# Mutating a nanobody against dynein light chain

The target is dynein light chain from Protostomia.

Target sequence: MIRDCDMSEEMQKEAVQQAERAVELHTVEKDIAQYIKKQFDKKYSPPWHCIVGQNFGSYVTHESNHFIYFYVGNLAILLFKTG

Starting nanobody, numbered sequentially along the chain: QVQLVESGGGLVQAGGSLRLSCAVSGRISGNSVFGWFRQAPGKEREFVATIIDFIGAILYADSVKGRFTISRDTAKNMVFLQMNSLKIEDTALYYCAVVTDGDLSISLGSDDYNYWGQGTQVTVSS

Folding the sequences together gives this model.
């Protein structure tokens, strides 16, 4: 479930797909975040940051068109690019 | 070695405000992540707020967003939690914590923090 997005449709699909894979592969939130960040750094221009938790809000400074906040199950996933 | 000392807790009526302080001593890297956590009796320690200066991110638990503000004074090595519109449910022991070599793939779990203060009690009365 996408809660907030400033990102191309192609990247949105990629973010959701990689997050679903990360949750299938890992149970620890830190490992989920690391998986997603690494996939985005590999496919797109780094640096990406990924934060995983439950029921959080954020204030972030991000590069235009490079931000998404969404849920996979009960996990909130924040993925964005800086600089 | 990093040491954290919280202060500013106390008794306050519902709707009131408190400001918690966390004095940080020891080696602090530019990749440090600071957080506030709390634990009420009989409950698990829960995430309250995190400040990640090196990527410009501030995060709050939904239960405190809009009421609490985390901030940092890097010159004084201090971390703060301004708590407004306090509710009885905010009663807990509040901990300051830090990860001194933070990764860019951060979770909000307490297990990710490797240095902790002793905590400061906040009690909100009706």
């Amino acid at each position: 479930m996408i809660r907030d997005c400033d990102m191309s449709e192609e990247m949105q699909k990629e973010a959701v797909q990689q997050a679903e894979r990360a949750v299938e592969l890992h149970t620890v939130e830190k490992d989920i975040a690391q998986y997603i960040k690494k996939q985005f750094d590999k496919k797109y221009s780094p640096p990406w940051h990924c934060i995983v938790g439950q029921n959080f809000g954020s204030y972030v400074t991000h590069e235009s068109n490079h931000f998404i906040y969404f849920y996979v199950g009960n996990l909130a996933i924040l993925l964005f690019k800086t600089g | 070695q990093v040491q954290l000392v919280e202060s500013g807790g106390g008794l306050v009526q519902a709707g009131g405000s408190l400001r918690l302080s966390c004095a940080v001593s020891g080696r602090i890297s530019g990749n440090s992540v600071f957080g506030w956590f709390r634990q009420a009796p009989g409950k698990e320690r829960e995430f309250v707020a995190t400040i990640i200066d090196f990527i410009g991110a501030i995060l709050y638990a939904d239960s405190v967003k809009g009421r609490f503000t985390i901030s940092r004074d890097t010159a004084k090595n201090m971390v703060f939690l301004q708590m407004n519109s306090l509710k009885i449910e905010d009663t807990a022991l509040y901990y300051c914590a830090v990860v001194t070599d933070g990764d860019l793939s951060i979770s909000l779990g307490s297990d990710d923090y490797n240095y902790w203060g002793q905590g400061t009690q906040v009690t909100v009365s009706s």

All structures and binding outcomes here come from computation, and none has been measured.

## Trial 1: S105T

What happens when Ser105, in the binder's CDR3 loop, gains a methyl group?

Result: Predicted binding is essentially unchanged, and the starting design stays. Ser105 rests against the target's helix at Ala33, Gln34 and Lys37. Threonine keeps the first two contacts but not the third, and binder Leu108 loses its backbone hydrogen bond to target Val52, at no evident cost.

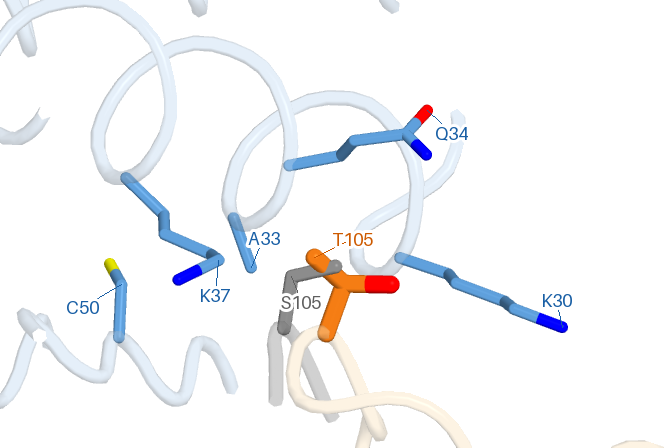
S105T, with the old side chain in gray, the new one in orange, and target residues including Ala33, Gln34 and Lys37 in blue. Only one of the repeated predictions is pictured each time, with dashes for its possible hydrogen bonds; only those that persist from model to model count as bonds in the text.

## Trial 2: I52L and S107D

How does leucine at CDR2 position 52 fare alongside aspartate at CDR3 position 107?

Result: The variant is predicted to bind worse and is set aside. Beforehand, Ile52 only grazes target Ile51, while Ser107 lies against target Glu29 and Lys30. The variant cannot be placed reliably, so its contacts are unknown. Repulsion between aspartate and Glu29 is plausible, but either mutation could be responsible.

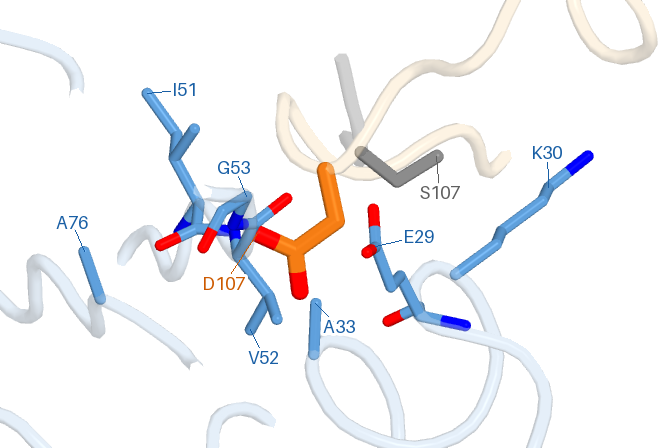
S107D, overlaid on the earlier design's pose, near target Glu29, Lys30 and Val52.

## Trial 3: I58E and S107M

What follows from glutamate at CDR2 position 58 and methionine at 107?

Result: Predicted binding stays about level, so neither is kept. Glu58 makes the same backbone hydrogen bond to target Tyr59 as isoleucine, which may explain why so different a side chain is tolerated. Met107 gives up serine's contacts with target Glu29 and Lys30. Binder Leu104 also leaves target His49, and binder Leu108 loses its bond to target Val52.

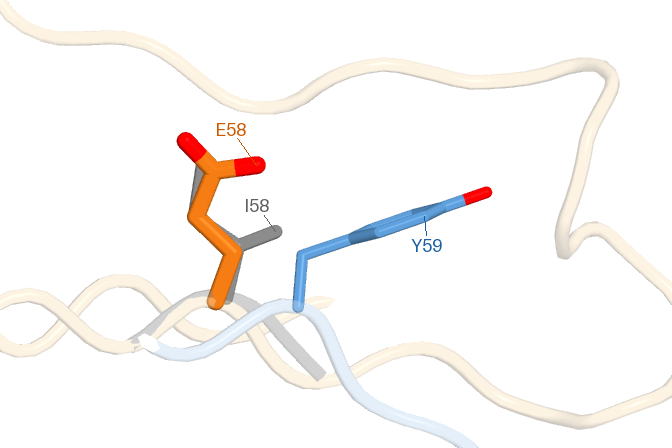
I58E beside target Tyr59.

## Trial 4: L104G and I106L

What if CDR3 loses its side chain at 104 and exchanges isoleucine for leucine at 106?

Result: This is a better predicted binder and becomes the best design so far. Gly104 gives up leucine's contact with target His49 but keeps the backbone hydrogen bond to target Cys50. Leu106 retains its own bond to Cys50, adds one to target Val52 and nestles against target Ile51.

Nearby, binder Asp103 gains a salt bridge to target Lys30, and binder Ser107 a hydrogen bond to target Glu29. The loop seems to pair more fully with the target's strand, though the credit cannot be divided between the mutations.

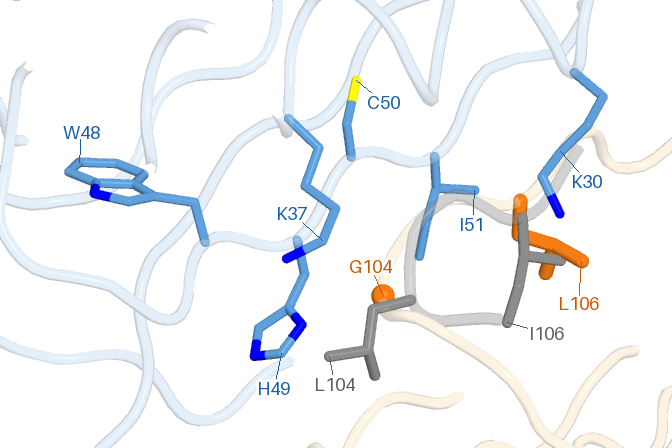
L104G and I106L with target His49, Cys50 and Ile51.

## Trial 5: D103Y and L108H

How does CDR3 respond to tyrosine at 103 and histidine at 108?

Result: The design is far less likely to bind, by the model, and is dropped. Asp103 pairs with target Lys30 and hydrogen-bonds to Gln34, while Leu108 covers target Ile51 and Phe56 and bonds to the Val52 backbone. No dependable complex emerges for the variant. Losing the charge, putting a polar ring on a hydrophobic patch, or both could be the cause.

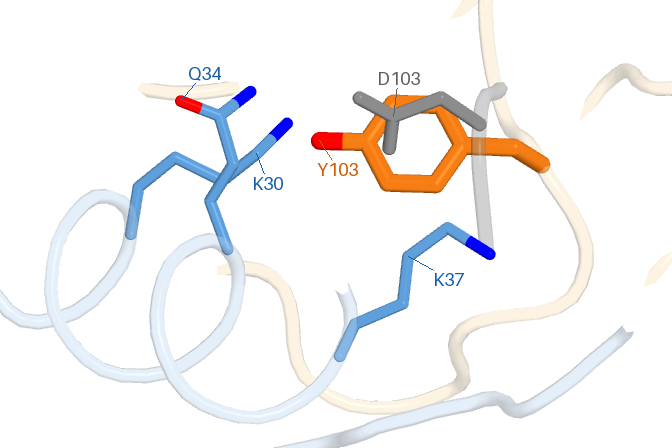
D103Y, superimposed on the earlier design's pose, with target Lys30, Gln34 and Lys37.

## Trial 6: S105T

What does threonine at 105 do now that Gly104 and Leu106 flank it?

Result: Predicted binding is again about the same, and serine stays. Threonine preserves the contacts with target Ala33, Gln34 and Lys37 and also reaches Lys30. The helix appears to have room for the methyl group without rewarding it.

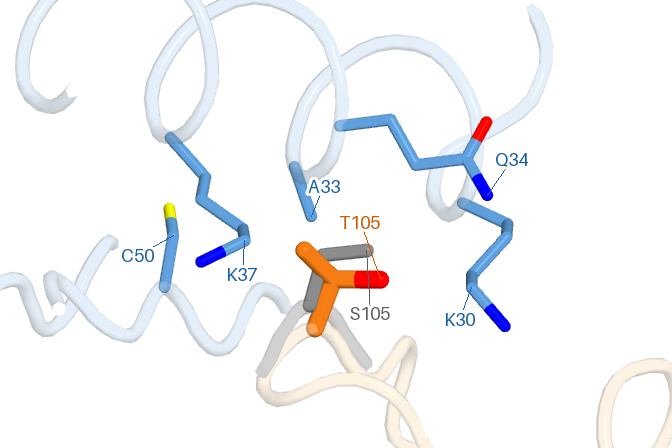
S105T facing target Lys30, Ala33, Gln34 and Lys37.

## Trial 7: S107G

What is the effect of removing the side chain of binder Ser107?

Result: Predicted binding is greatly improved, and S107G is carried forward. Serine hydrogen-bonds to target Glu29 and leans on Lys30, whereas glycine only brushes these residues and Val52.

The gains lie with its neighbours: the backbones of binder Leu108 and Gly109 now bond to Glu29, and binder Ser105 bonds to Lys30. Further off, binder Ile55 loses contact with target Phe80. Glycine's flexibility may let the loop turn its backbone amides toward the Glu29 carboxylate.

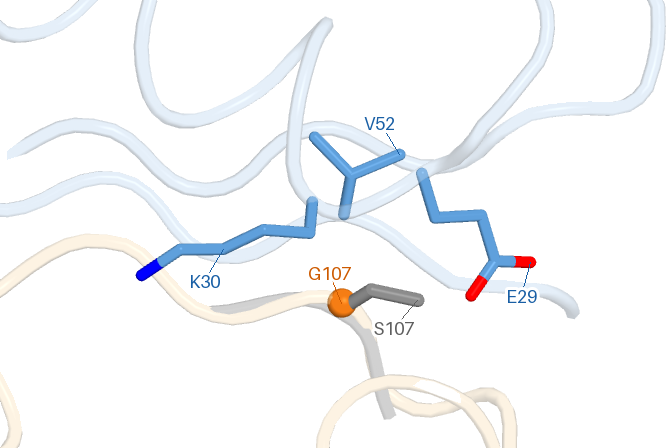
S107G next to target Glu29, Lys30 and Val52.

## Trial 8: A57L

What happens when Ala57 in CDR2 grows into leucine?

Result: The variant is a much poorer predicted binder, so alanine remains. Ala57 makes only glancing contact with target Tyr59, Val60 and Phe80. That could suggest a hydrophobic gap to fill, yet the leucine variant has no trustworthy placement. Its branched side chain may disturb the pairing of CDR2 with the target's strand.

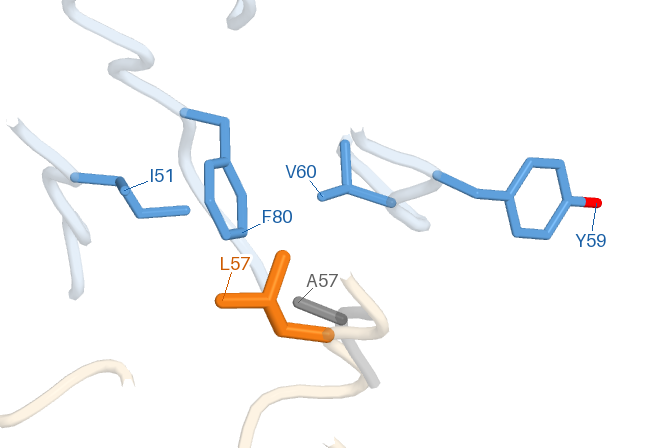
A57L among target Ile51, Tyr59, Val60 and Phe80.

## Trial 9: A57L and I58T

Does the same leucine behave differently with threonine beside it at 58?

Result: The pair is predicted to bind far worse than the best design so far and is discarded. The complex is too uncertain to show whether the backbone bond from binder position 58 to target Tyr59 survives. A57L alone suffices for a large loss, so little can be said about threonine.

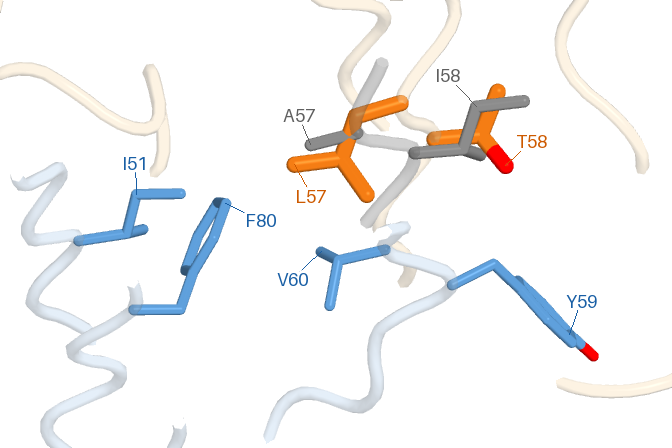
A57L and I58T, overlaid on the earlier design's pose, with target Tyr59, Val60 and Phe80.

## Trial 10: I55L

Does it matter where the side chain branches at CDR2 position 55?

Result: Predicted binding is reduced, and Ile55 is retained. Both isomers sit against target His49, and the variant even adds a contact between binder Ala57 and target Val60. The contacts do not explain the loss.

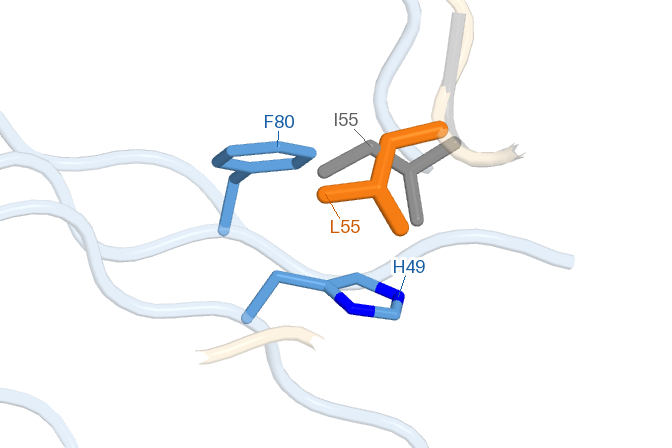
I55L near target His49 and Phe80.

## Trial 11: S105M and D112W

How do two larger CDR3 side chains, methionine at 105 and tryptophan at 112, fare?

Result: By the model, this variant is much less likely to bind, and it is not kept. Ser105 hydrogen-bonds to target Lys30 and touches Ala33, Gln34 and Lys37, but methionine keeps only Gln34. Trp112 lies against Lys30 as aspartate does, without the complementary charge.

Binder Asp103 loses its salt bridge, and binder Leu108 and Gly109 lose their bonds to target Glu29, although binder Gly56 gains a backbone bond to target Thr61. The polar network along the helix appears to unravel, through either mutation or both.

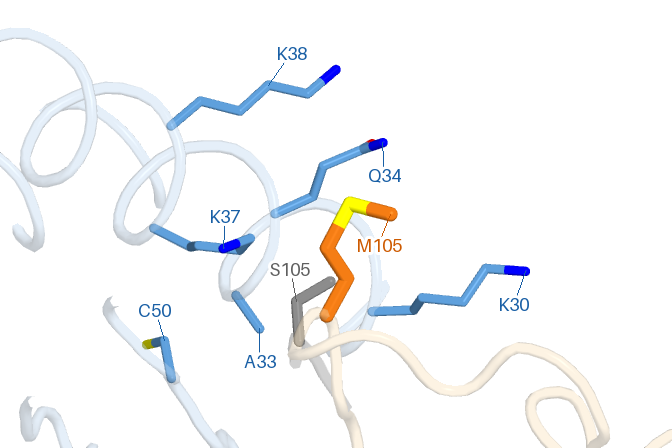
S105M with target Lys30, Ala33, Gln34 and Lys37.

## Trial 12: G102Y

What if Gly102 in CDR3 becomes tyrosine?

Result: The design is predicted to bind far better and is now the best design so far. Glycine has no lasting contact with the target, whereas tyrosine both lies against target His49 and hydrogen-bonds to it. An aromatic ring with a hydroxyl is a plausible match for histidine's flat, polar side chain. In CDR2, Ile55 regains target Phe80 and Gly56 bonds to the backbone of target Thr61, which may add to the benefit.

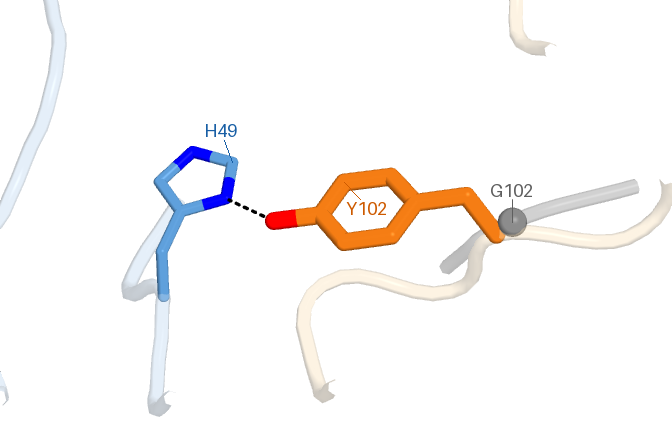
G102Y beside target His49.

## Trial 13: L108P

What does proline do in place of binder Leu108?

Result: It gives a poorer predicted binder, so leucine stays. Proline still touches target Ile51 and Gly53, but loses Phe56 and the backbone bonds to Glu29 and Val52. Binder Leu106 also parts from Ile51, and binder Gly109 from Glu29. Proline's missing amide hydrogen and shorter reach probably both contribute.

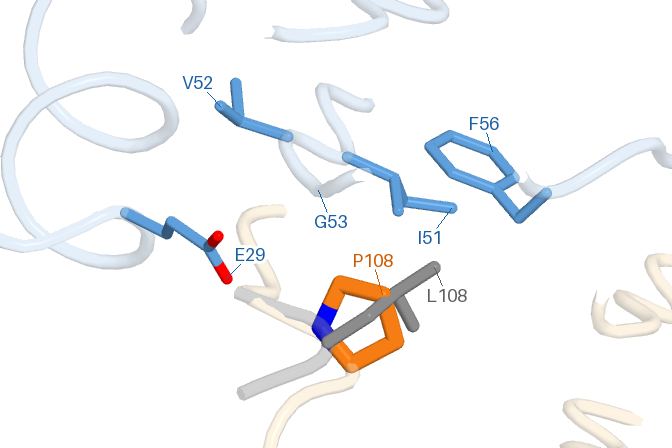
L108P with target Glu29, Ile51, Val52, Gly53 and Phe56.

## Trial 14: G56K and D112E

What comes of lysine at CDR2 position 56 together with a longer acid at CDR3 position 112?

Result: Predicted binding is about unchanged, and neither is adopted. Lys56 keeps glycine's backbone bond to target Thr61. Glu112 stays against target Lys30 and adds a salt bridge to it. That bridge may add little because binder Asp103 already pairs with the same lysine.

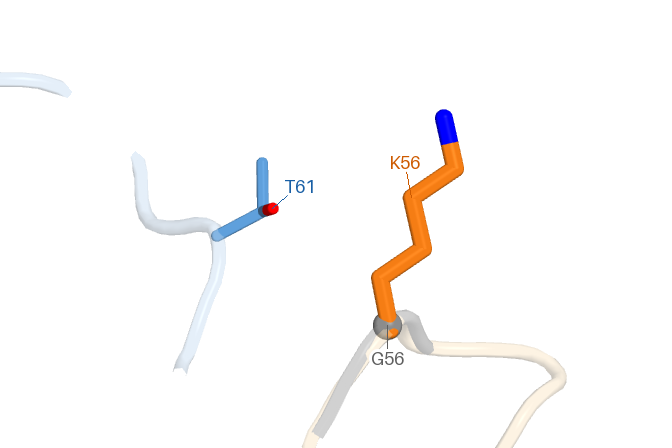
G56K next to target Thr61.

## Trial 15: G104L and G107P

What happens when the binder's Gly104 returns to leucine and its Gly107 becomes proline?

Result: Predicted binding is sharply reduced, and both glycines stay. Gly104 bonds to the backbone of target Cys50, and Gly107 skims target Glu29, Lys30 and Val52. With both replaced, no reliable binding geometry is found. Proline may forbid the loop shape that glycine allows, but its effect is not separated from leucine's.

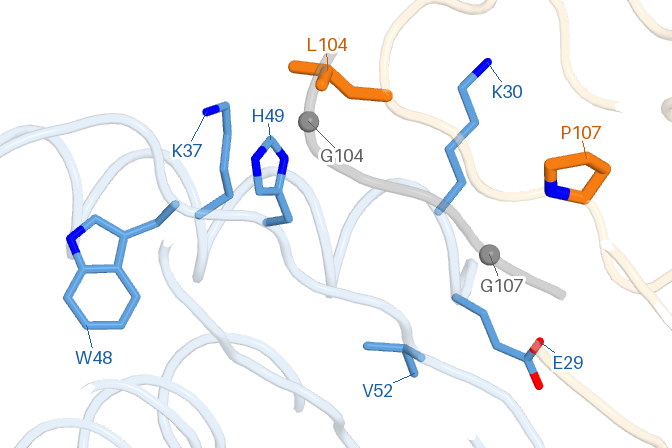
G104L and G107P with target Glu29, Lys30, His49 and Val52.

## Trial 16: G56P

How does proline fare in place of Gly56 in CDR2?

Result: The variant is about as likely to bind, by the model, and glycine is retained. The backbone bond to target Thr61 persists, as it does with lysine. Since proline has no amide hydrogen to donate, the binder presumably supplies the carbonyl oxygen.

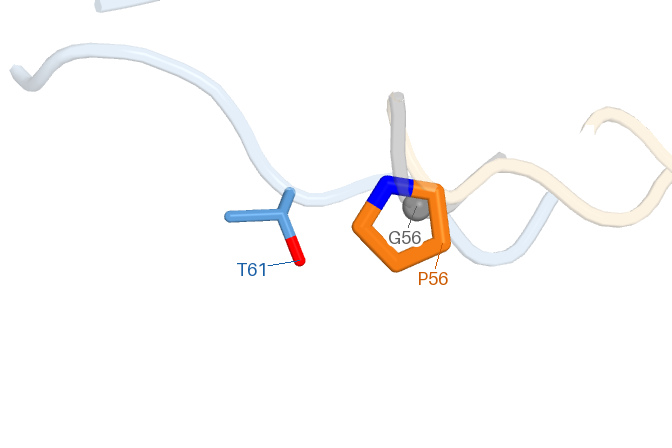
G56P beside target Thr61.

## Trial 17: A57Y

What does an aromatic ring do at binder position 57?

Result: The design is predicted to bind worse and is set aside. Ala57 by now rests on target Val60, and tyrosine extends to Leu78 and Phe80 as well. Binder Ile55 gains target Thr82, while binder Lys65 loses target Gly57. The added contacts do not account for the decline. Nor is size the whole explanation, since the smaller leucine costs more in an earlier design.

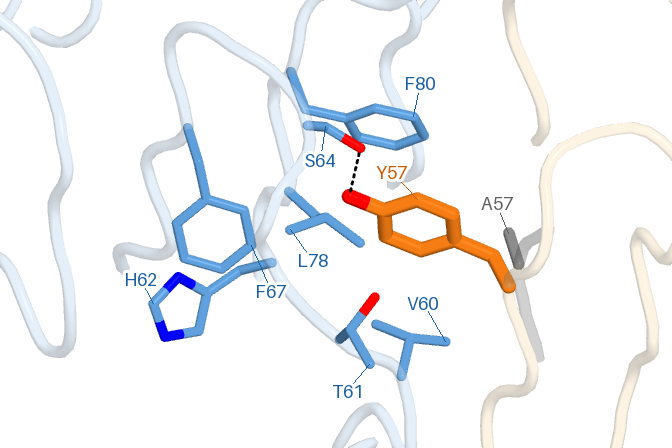
A57Y among target Val60, Leu78 and Phe80.

## Trial 18: L106T

What if Leu106 in CDR3 becomes the smaller, more polar threonine?

Result: This is a far poorer predicted binder, and leucine is kept. Threonine preserves the backbone bonds to target Cys50 and Val52 and the contact with Ile51. Elsewhere, binder Ser105 loses its backbone bond to target Lys30, and binder Gly109 its bond to target Glu29. Binder Asp112 leaves Lys30 and sits near the like-charged Glu29. Leucine may therefore help seat the surrounding loop against the helix.

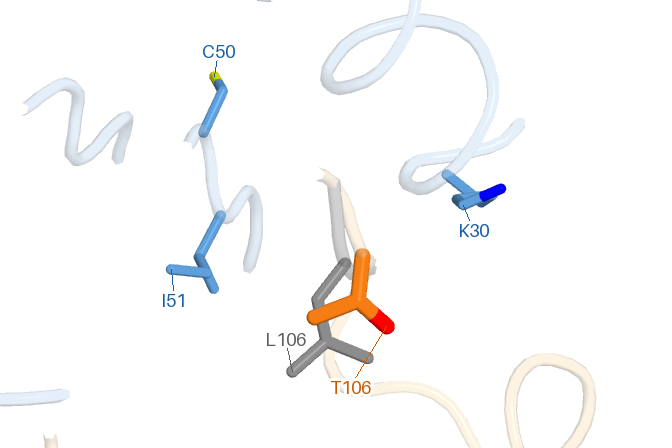
L106T with target Lys30, Cys50 and Ile51.

## The final design: G102Y, L104G, I106L and S107G

The best design overall comes from trial 12 and is predicted to bind far better than the start, with a confidently modelled interface.

Final sequence: QVQLVESGGGLVQAGGSLRLSCAVSGRISGNSVFGWFRQAPGKEREFVATIIDFIGAILYADSVKGRFTISRDTAKNMVFLQMNSLKIEDTALYYCAVVTDYDGSLGLGSDDYNYWGQGTQVTVSS

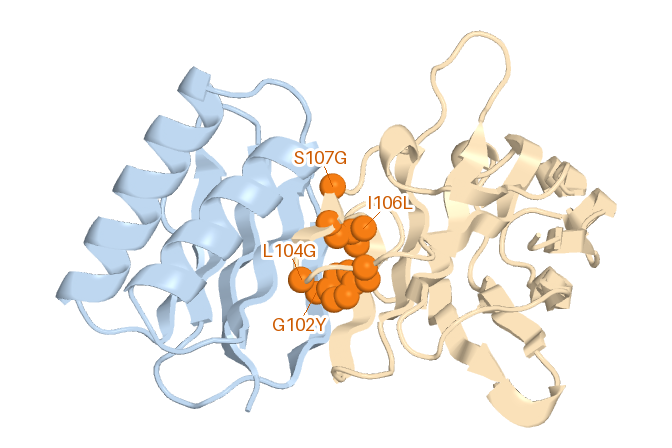
The whole final complex, with the target in pale blue, the binder in pale orange and the side chains that differ from the start as orange spheres.

## What this target wants from a binder

The predictions favor backbone pairing with two target strands. Binder positions 104, 106 and 108 bond to target Cys50 and Val52, while binder 56, 58, 60 and 62 bond to target Thr61, Tyr59, Gly57 and the adjoining loop residue Asn55. Between these, binder Leu59, Leu106 and Leu108 cover the hydrophobic patch formed by target Ile51 and Phe56.

In CDR3, they favor tyrosine at 102 against target His49, glycine at 104 together with leucine at 106, a small hydroxyl-bearing residue at 105, glycine at 107 and leucine at 108. Acids at binder 103 and 112 suit target Lys30, though neither is tested alone. In CDR2, isoleucine is preferred at 55 and alanine at 57, while 56 accepts proline or lysine and 58 appears to accept glutamate.

The predictions argue against leucine at binder position 55, leucine or tyrosine at 57, threonine at 106 and proline at 108. Tyrosine at 103, methionine at 105, aspartate or proline at 107, histidine at 108 and tryptophan at 112 are suspect only from paired mutations. Extra contacts alone are a poor guide, and the favored designs keep CDR3's hydrogen bonds to target Glu29 and Lys30 along with the strand pairing.